Editing an antibody Fv against an IS200/IS605 family transposase

The starting design is an antibody Fv that sits on an IS200/IS605 family transposase, with its heavy chain (HC) across several strands and its light chain (LC) beside the adjoining loops. All structures and outcomes here are computed predictions, and none is a measurement.

Target: MKYNLEKGSQTVYALQYHFVTVTKYRADILTDEIAERLGEIASDISEDFGVSIQNVNGGSDHVHILFTAKPTTNLTKFINSLKGVSSRKVRDEYPETRQALDSAFWQPGYFLATTGQVSIDVLMEYVEDQ

Starting design: VH: QVQLQQSGPRLVRPSQTLSLTCAISGDSVSALFYAWSWIRQSPSRGLEWLGRTDLLLTQYNDYAVSVKSRITVNPDTSRNQFTLQLNSVTPEDTALYYCARSSLLSWRGASPFDYWGQGTLVTVSS VL: QSALTQPASVSGSPGQSITISCTGTSSGGGDIDAVSWYQQHPDKAPKVLLYEATKRASGVSSRFSGSKSGNTASLTISGLQAEDQADYHCSSTLNGRERVFGGGTKLTVL

Here is the predicted structure of the unmutated complex.
């Protein structure tokens, strides 16, 4: 497997993350239309944080976002902005969600991990070839 | 390789609780992207999904309307298994019981059941 | 009343193609785009063949194919073989959450 490498002025990196969050109470409120809107919101926010959205997927009560970031990206601030802005915009634009989730849109927790689909042996081989 | 191995009694008396266990190998019951279901099969009703558990962030359960008042499905992370408890059984609960895995990464929760246990025939009679 | 309707039985001769239907009911039948198909031999657990109506599961022969039209998903088995004799089940969701199955179809290879 090969890395999808990115370059800065003095660095080479491949920083890819899998983010998952769920609706408050696992409420069954995310439609295809809302999911598409969440992708747009995520992409808009990502530019301010050096993030590139690769994939947005989900179900009626959860969303999965695959994204790349820079070594300088503040992941906590990006995720907090994403959850906060999306909560506000979706509740404003889709009033039916306010009836189900009046006080909070997302569950407080989330999952964040690097996409570790490459074995250490493959990574070491790449480093040695530099 | 994922394997689901079932255990539990084969005879249960009416009004008692049917309890079954599904042990998981090659995967984790706490895996973020899978749901763990119980499904039963009888000649009169065919295949019937009973309910599921997942540990996407915290434990979440979803149950078929027909059994919702009597069913509990619980994960056990320390033993890497999940259980079925079905209360107040009647002869109509006699069936072949399966555990099964499905993905949470499918839009609208419609992913297939890709791994199944071997099945446990449970008879409810006096 | 089942949310998904399948014929009780179908039959065919070796080498032929057969089709098994799975039709959602008008009273809120399953999501046809989300249909899965399972093969079940006697005394065995079901094995997934197709998902999302048309996609083949890993390791499943290309003789098994799926289609959808209107409120009906269909499983087609081409080049029928003796080992295809089994029960076939369709499954989907009701209202995005509850999983439902059709009544099953017994396939006899003559």
């Amino acid at each position: 497997m090969k890395y999808n490498l990115e370059k800065g002025s003095q660095t080479v990196y491949a920083l890819q993350y899998h983010f998952v969050t769920v609706t408050k109470y696992r409420a069954d409120i995310l439609t295809d239309e809302i999911a598409e809107r969440l992708g747009e919101i995520a992409s808009d926010i990502s530019e301010d944080f050096g993030v590139s959205i690769q994939n947005v997927n989900g179900g009626s009560d959860h969303v999965h976002i695959l994204f790349t970031a820079k070594p300088t990206t503040n992941l906590t601030k990006f995720i907090n902005s994403l959850k906060g802005v999306s909560s506000r915009k979706v509740r404003d634009e889709y009033p039916e969600t306010r009836q189900a989730l009046d006080s909070a849109f997302w569950q407080p927790g989330y999952f964040l991990a690097t996409t570790g689909q490459v074995s250490i042996d493959v990574l070491m081989e790449y480093v040695e070839d530099q | 390789q994922v394997q689901l191995q079932q255990s539990g009694p084969r005879l249960v008396r009416p009004s008692q609780t049917l309890s079954l266990t599904c042990a998981i190998s090659g995967d984790s019951v706490s895996a973020l992207f899978y749901a763990w279901s119980w499904i039963r099969q009888s000649p009169s009703r065919g295949l019937e999904w009973l309910g599921r558990t997942d540990l996407l962030l915290t434990q979440y359960n979803d149950y078929a309307v027909s059994v919702k008042s009597r069913i509990t499905v619980n994960p056990d992370t320390s033993r890497n298994q999940f259980t079925l408890q079905l209360n107040s059984v009647t002869p109509e609960d006699t069936a072949l019981y399966y555990c099964a895995r499905s993905s949470l990464l499918s839009w609208r929760g419609a992913s297939p059941f890709d791994y199944w246990g071997q099945g446990t025939l449970v008879t409810v009679s006096s | 009343q089942s949310a998904l309707t399948q014929p009780a039985s179908v039959s065919g001769s070796p080498g032929q193609s057969i089709t098994i239907s799975c039709t959602g009911t008008s009273s809120g039948g399953g999501d046809i785009d989300a249909v899965s198909w399972y093969q079940q031999h006697p005394d065995k657990a079901p094995k997934v063949l197709l998902y999302e109506a048309t996609k083949r599961a890993s390791g499943v022969s290309s003789r098994f194919s799926g289609s959808k039209s209107g409120n009906t998903a269909s499983l087609t088995i081409s080049g029928l073989q003796a080992e295809d004799q089994a029960d076939y089940h369709c499954s989907s969701t009701l209202n995005g959450r509850e999983r439902v199955f059709g009544g099953g179809t017994k396939l006899t290879v003559l």

Numbering is sequential along each chain, and residues without an HC or LC label belong to the target. HC Leu32, Phe33, Leu56 and Leu57 cover a largely nonpolar patch that includes the target's Val20, Val22 and Phe111. HC Asp54 forms a salt bridge with Arg26, while LC Arg97 pairs with Asp28 and Asp61. CDR-H3 reaches Ala35, Gly58, His62 and His64.

The candidate with HC S106G is predicted to bind comparably to the start. This CDR-H3 position only grazes Gly58, whether serine or glycine, so the hydroxyl seems to contribute little. HC Leu57 gains a contact with Thr21, but the edit is not kept.

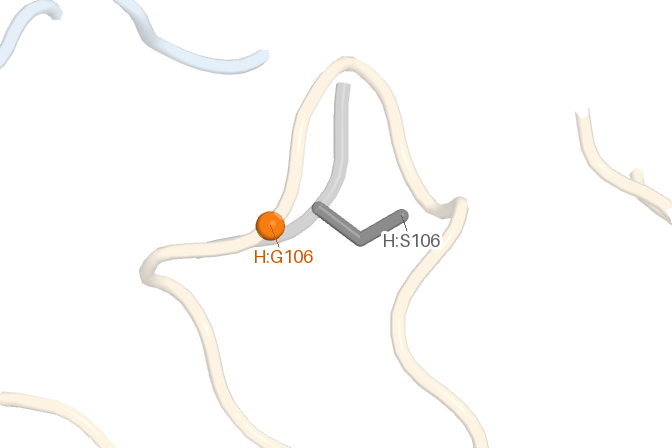
HC S106G, with no target residue near enough to draw; close-ups show old side chains in gray, new ones in orange and target residues in blue. In every panel, a dashed line is a polar contact in that particular model; the text follows the consensus of the predictions, so the two can differ.

Pairing HC F33L with LC R97H probably gives a far looser complex, by prediction. HC Phe33, in CDR-H1, rests on His18, Val20 and His64, and LC Arg97, in CDR-L3, bridges Asp28 and Asp61. Neither replacement can be placed reliably. Leucine offers less surface and histidine is shorter and mostly uncharged, so either could contribute. Both are dropped.

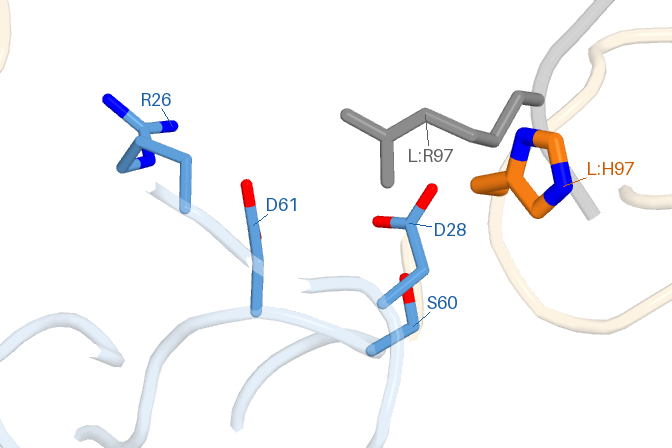
LC R97H with target Arg26, Asp28, Ser60 and Asp61.

Under LC N95G, predicted affinity moves upward. The CDR-L3 asparagine brushes Asp28, whereas the glycine has no lasting contact with the target. The contacts do not explain the gain, though glycine may let the loop settle more comfortably. This becomes the best design so far.

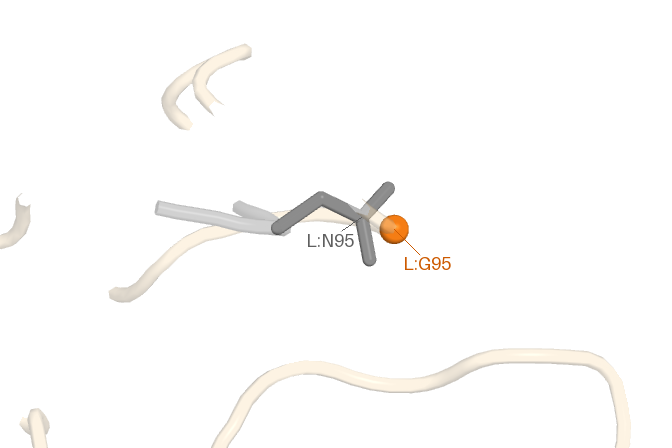
LC N95G, with no target residue near enough to draw.

For HC S106G with LC T93R, the computed binding is about unchanged from the best design so far. In CDR-L3, arginine replaces an unengaged threonine and forms a salt bridge with Asp28. However, the backbone hydrogen bond that HC Ser106 now makes with Gly58 disappears, as does packing between HC Trp107 and Leu30. Gains and losses may cancel, and neither edit is kept.

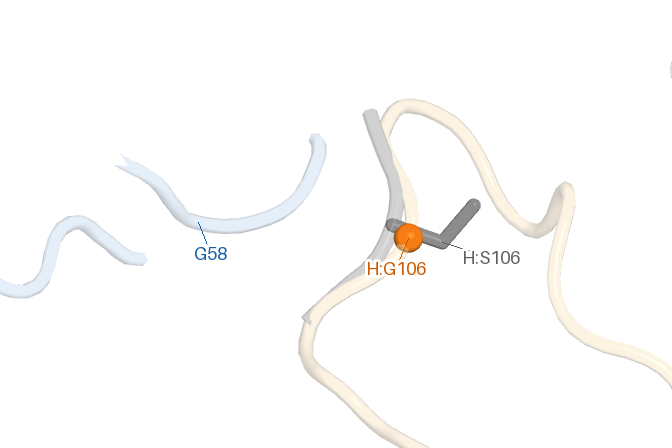
HC S106G with target Gly58.

According to the structural model, LC T93R alone leaves binding essentially unaffected. The salt bridge to Asp28 forms again, and the same Gly58 and Leu30 contacts vanish even with HC Ser106 in place. A new ion pair need not bring a net gain when the rest of the interface shifts. The edit is set aside.

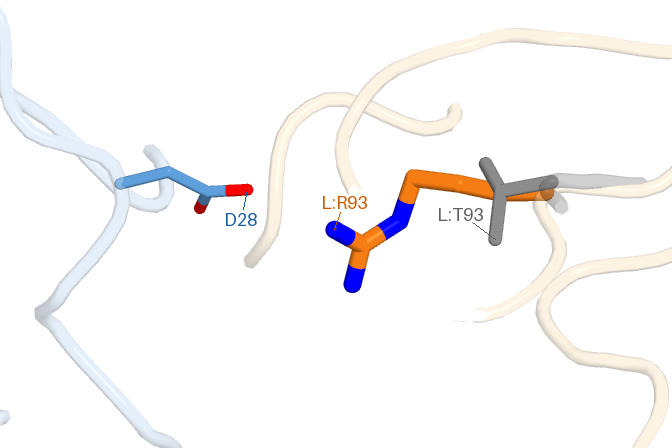
LC T93R with target Asp28.

In the candidate with HC F33Y and HC L57K, predicted recognition of the target is far poorer. Beforehand, HC Phe33 lies against His18 and His64, and HC Leu57, in CDR-H2, against Val22, Tyr110 and Phe111. The positions of both replacements are uncertain. Burying lysine's charge in that nonpolar patch is a plausible cost, but the added tyrosine hydroxyl could also matter. Both edits are dropped.

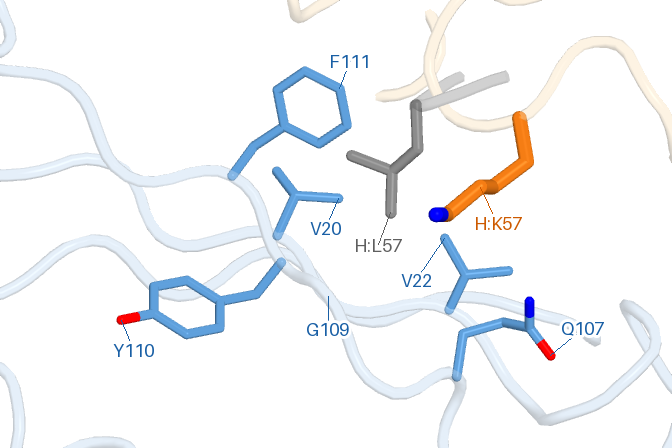
HC L57K with target Val20, Val22, Tyr110 and Phe111.

The candidate with HC L55F and HC S106G is a stronger predicted binder than the best design so far. HC position 55, in CDR-H2, has no stable target contact as leucine or phenylalanine, and HC Gly106 gives up the backbone bond to Gly58. Among other shifts, HC Phe33 trades His64 for Val20 and Phe111, and HC Leu57 gains Thr21. The loops may sit better on the nonpolar patch. The earlier neutral glycine results hint at a role for HC Phe55, but it is untested alone. Both edits carry forward.

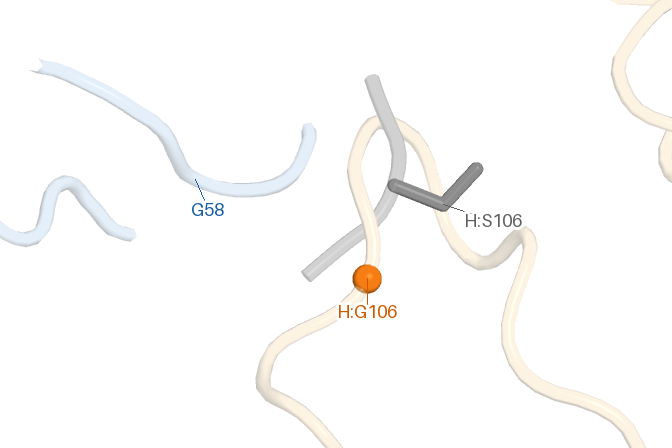
HC S106G beside target Gly58.

Combining HC F33L with HC Y60R gives modelled binding that is probably indistinguishable from the best design so far. The leucine loses the ring's contacts with Val20 and Phe111. In CDR-H2, HC Arg60 lies against Arg26 as the tyrosine does, and adds a hydrogen bond to its backbone and salt bridges to Asp28 and Asp61. These may offset the lost packing and the closeness of two positive charges. Neither edit is kept.

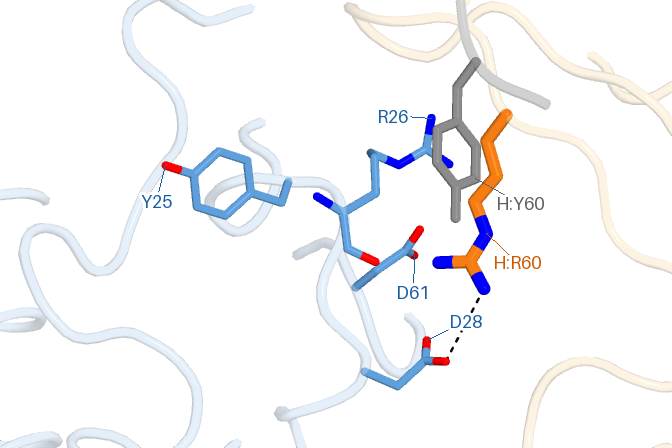
HC Y60R with target Tyr25, Arg26, Asp28 and Asp61.

Under HC W107Y and LC T93R together, expected affinity rises. In CDR-H3, tryptophan presses on Asn57, which the smaller tyrosine only skims. LC Arg93 now pairs with the helix residue Asp32 instead of Asp28, and HC Leu56 gains a backbone hydrogen bond to Arg26. These gains may outweigh a lost backbone bond between HC Arg108 and Gly58 and the approach of LC Asp33 to Asp32. The smaller ring may help the arginine find its new partner, but neither edit can take sole credit. Both carry forward.

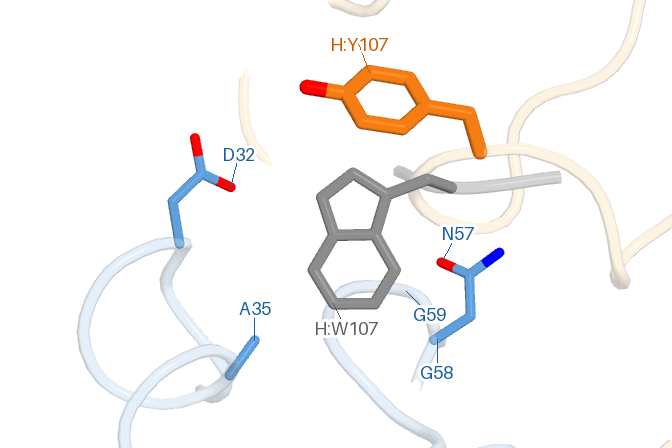
HC W107Y with target Asp32, Ala35, Asn57 and Gly58.

For HC L32Y with HC R108Y, the prediction is greatly weakened binding. HC position 32, in CDR-H1, contacts Phe111 either way. In CDR-H3, HC Tyr108 gains packing on Ala35 and Gly58 and backbone hydrogen bonds with Asn57 and Gly58, but forfeits the arginine's salt bridge to Asp32. HC Phe33 also leaves His18, and HC Leu56 loses its bond to Arg26. The lost charge pair is a likely cost, though either tyrosine could be responsible. Both are dropped.

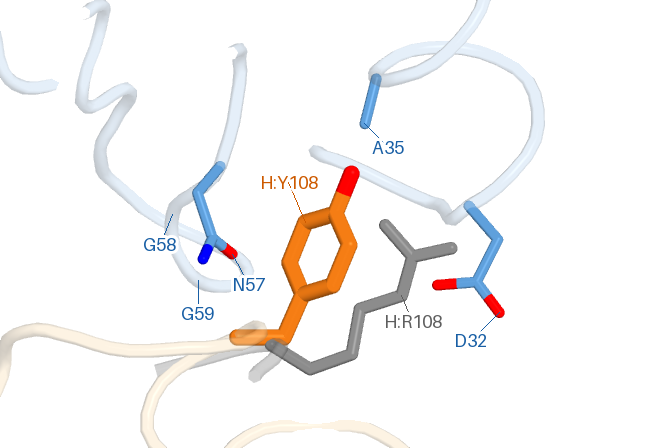
HC R108Y with target Asp32, Ala35, Asn57 and Gly58.

According to the model, HC L32I leaves binding about where it is. Isoleucine meets Phe111 as leucine does, suggesting that either aliphatic shape suits this aromatic neighbour. The backbone bond from HC Leu56 to Arg26 is lost without evident penalty. The leucine stays.

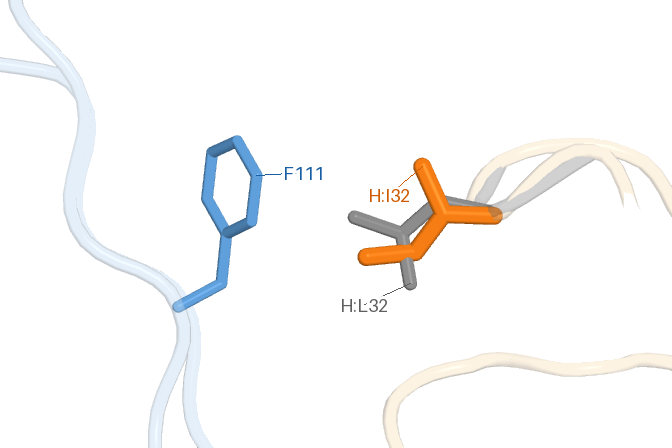
HC L32I with target Phe111.

In the HC L56M candidate, predicted recognition is intact but no better. Methionine keeps this CDR-H2 position against Val22, Arg26 and His62, although the backbone bond to Arg26 and neighbouring contacts with His18 and Thr21 lapse. A flexible nonpolar side chain of similar size appears to fill the space adequately. The edit is not kept.

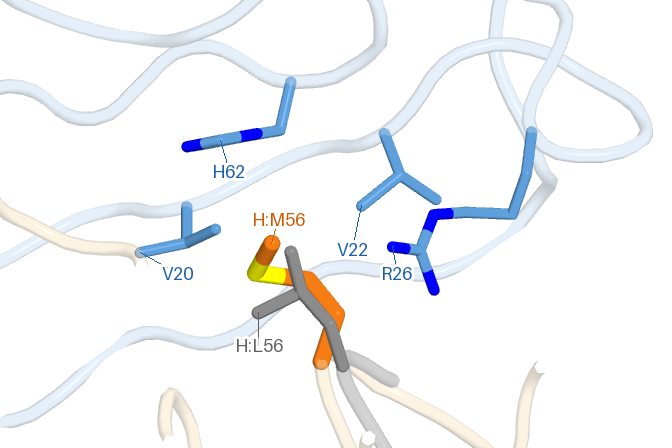
HC L56M with target Val20, Val22, Arg26 and His62.

The candidate with HC G106L and LC R97S is a far weaker predicted binder than the best design so far. HC position 106 grazes Asn57 before and after. LC Ser97, however, loses all of the arginine's contacts: the hydrogen bond to the Arg26 backbone, the packing on Asp28 and Asp61, and the salt bridge with Asp61. That is the likelier cause, although leucine could also strain CDR-H3. Both edits are dropped.

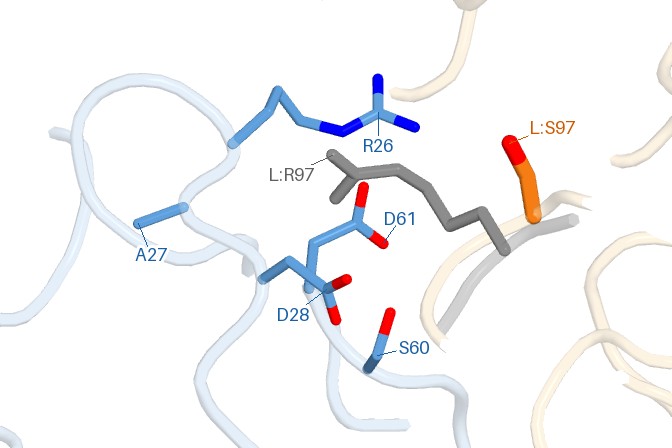
LC R97S with target Arg26, Asp28, Ser60 and Asp61.

Pairing HC Y60K with LC G96S probably makes little difference to computed binding. Lysine lies along Arg26 as tyrosine does, and the CDR-L3 serine, like glycine, only brushes Asp28 and Ser60. HC Thr58 and HC Arg108 gain backbone hydrogen bonds while HC Leu57 loses Phe111, an apparently even exchange. Neither edit is kept.

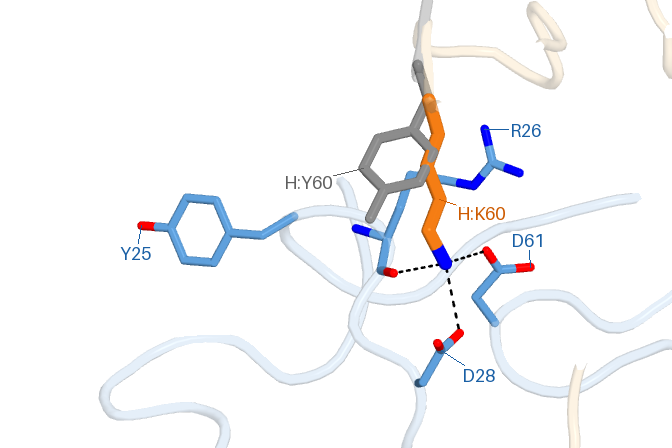
HC Y60K with target Tyr25, Arg26, Asp28 and Asp61.

The best design overall carries HC L55F, S106G and W107Y with LC T93R and N95G, and is predicted to bind far better than the start.

Final design: VH: QVQLQQSGPRLVRPSQTLSLTCAISGDSVSALFYAWSWIRQSPSRGLEWLGRTDFLLTQYNDYAVSVKSRITVNPDTSRNQFTLQLNSVTPEDTALYYCARSSLLGYRGASPFDYWGQGTLVTVSS VL: QSALTQPASVSGSPGQSITISCTGTSSGGGDIDAVSWYQQHPDKAPKVLLYEATKRASGVSSRFSGSKSGNTASLTISGLQAEDQADYHCSSRLGGRERVFGGGTKLTVL

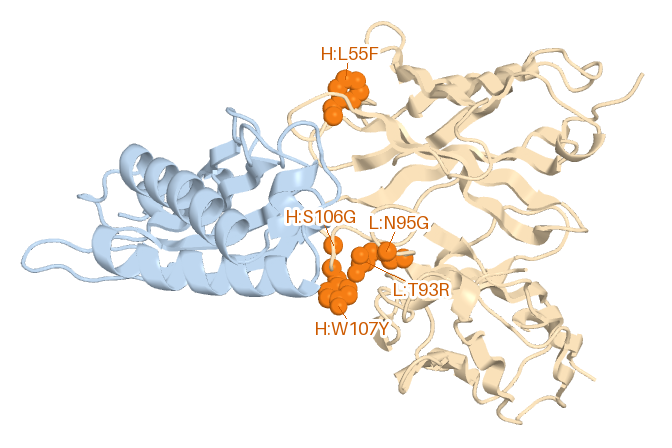
The final complex, with the target in pale blue, the binder in pale orange and side chains that differ from the start as orange spheres.

Against this target, the predictions favor nonpolar cover over Val20, Val22, Tyr110 and Phe111. It comes from phenylalanine at HC 33 and leucine at HC 57, with leucine or isoleucine at HC 32 and leucine or methionine at HC 56. Around that patch they favor complementary charges: HC Asp54 for Arg26, LC Arg97 for the Asp28 and Asp61 loops, and HC Arg108 and LC Arg93 for Asp32. Positions with little direct contact also count, with glycine preferred at LC 95, and HC Phe55, Gly106 and Tyr107 supported only in combination with other edits.

The predictions argue against a charge at HC 57 and against replacing the arginines at LC 97 and HC 108, though each warning comes from paired edits. They also give no reason to add a salt bridge for its own sake, since new charge pairs can leave predicted binding unchanged when other contacts are lost.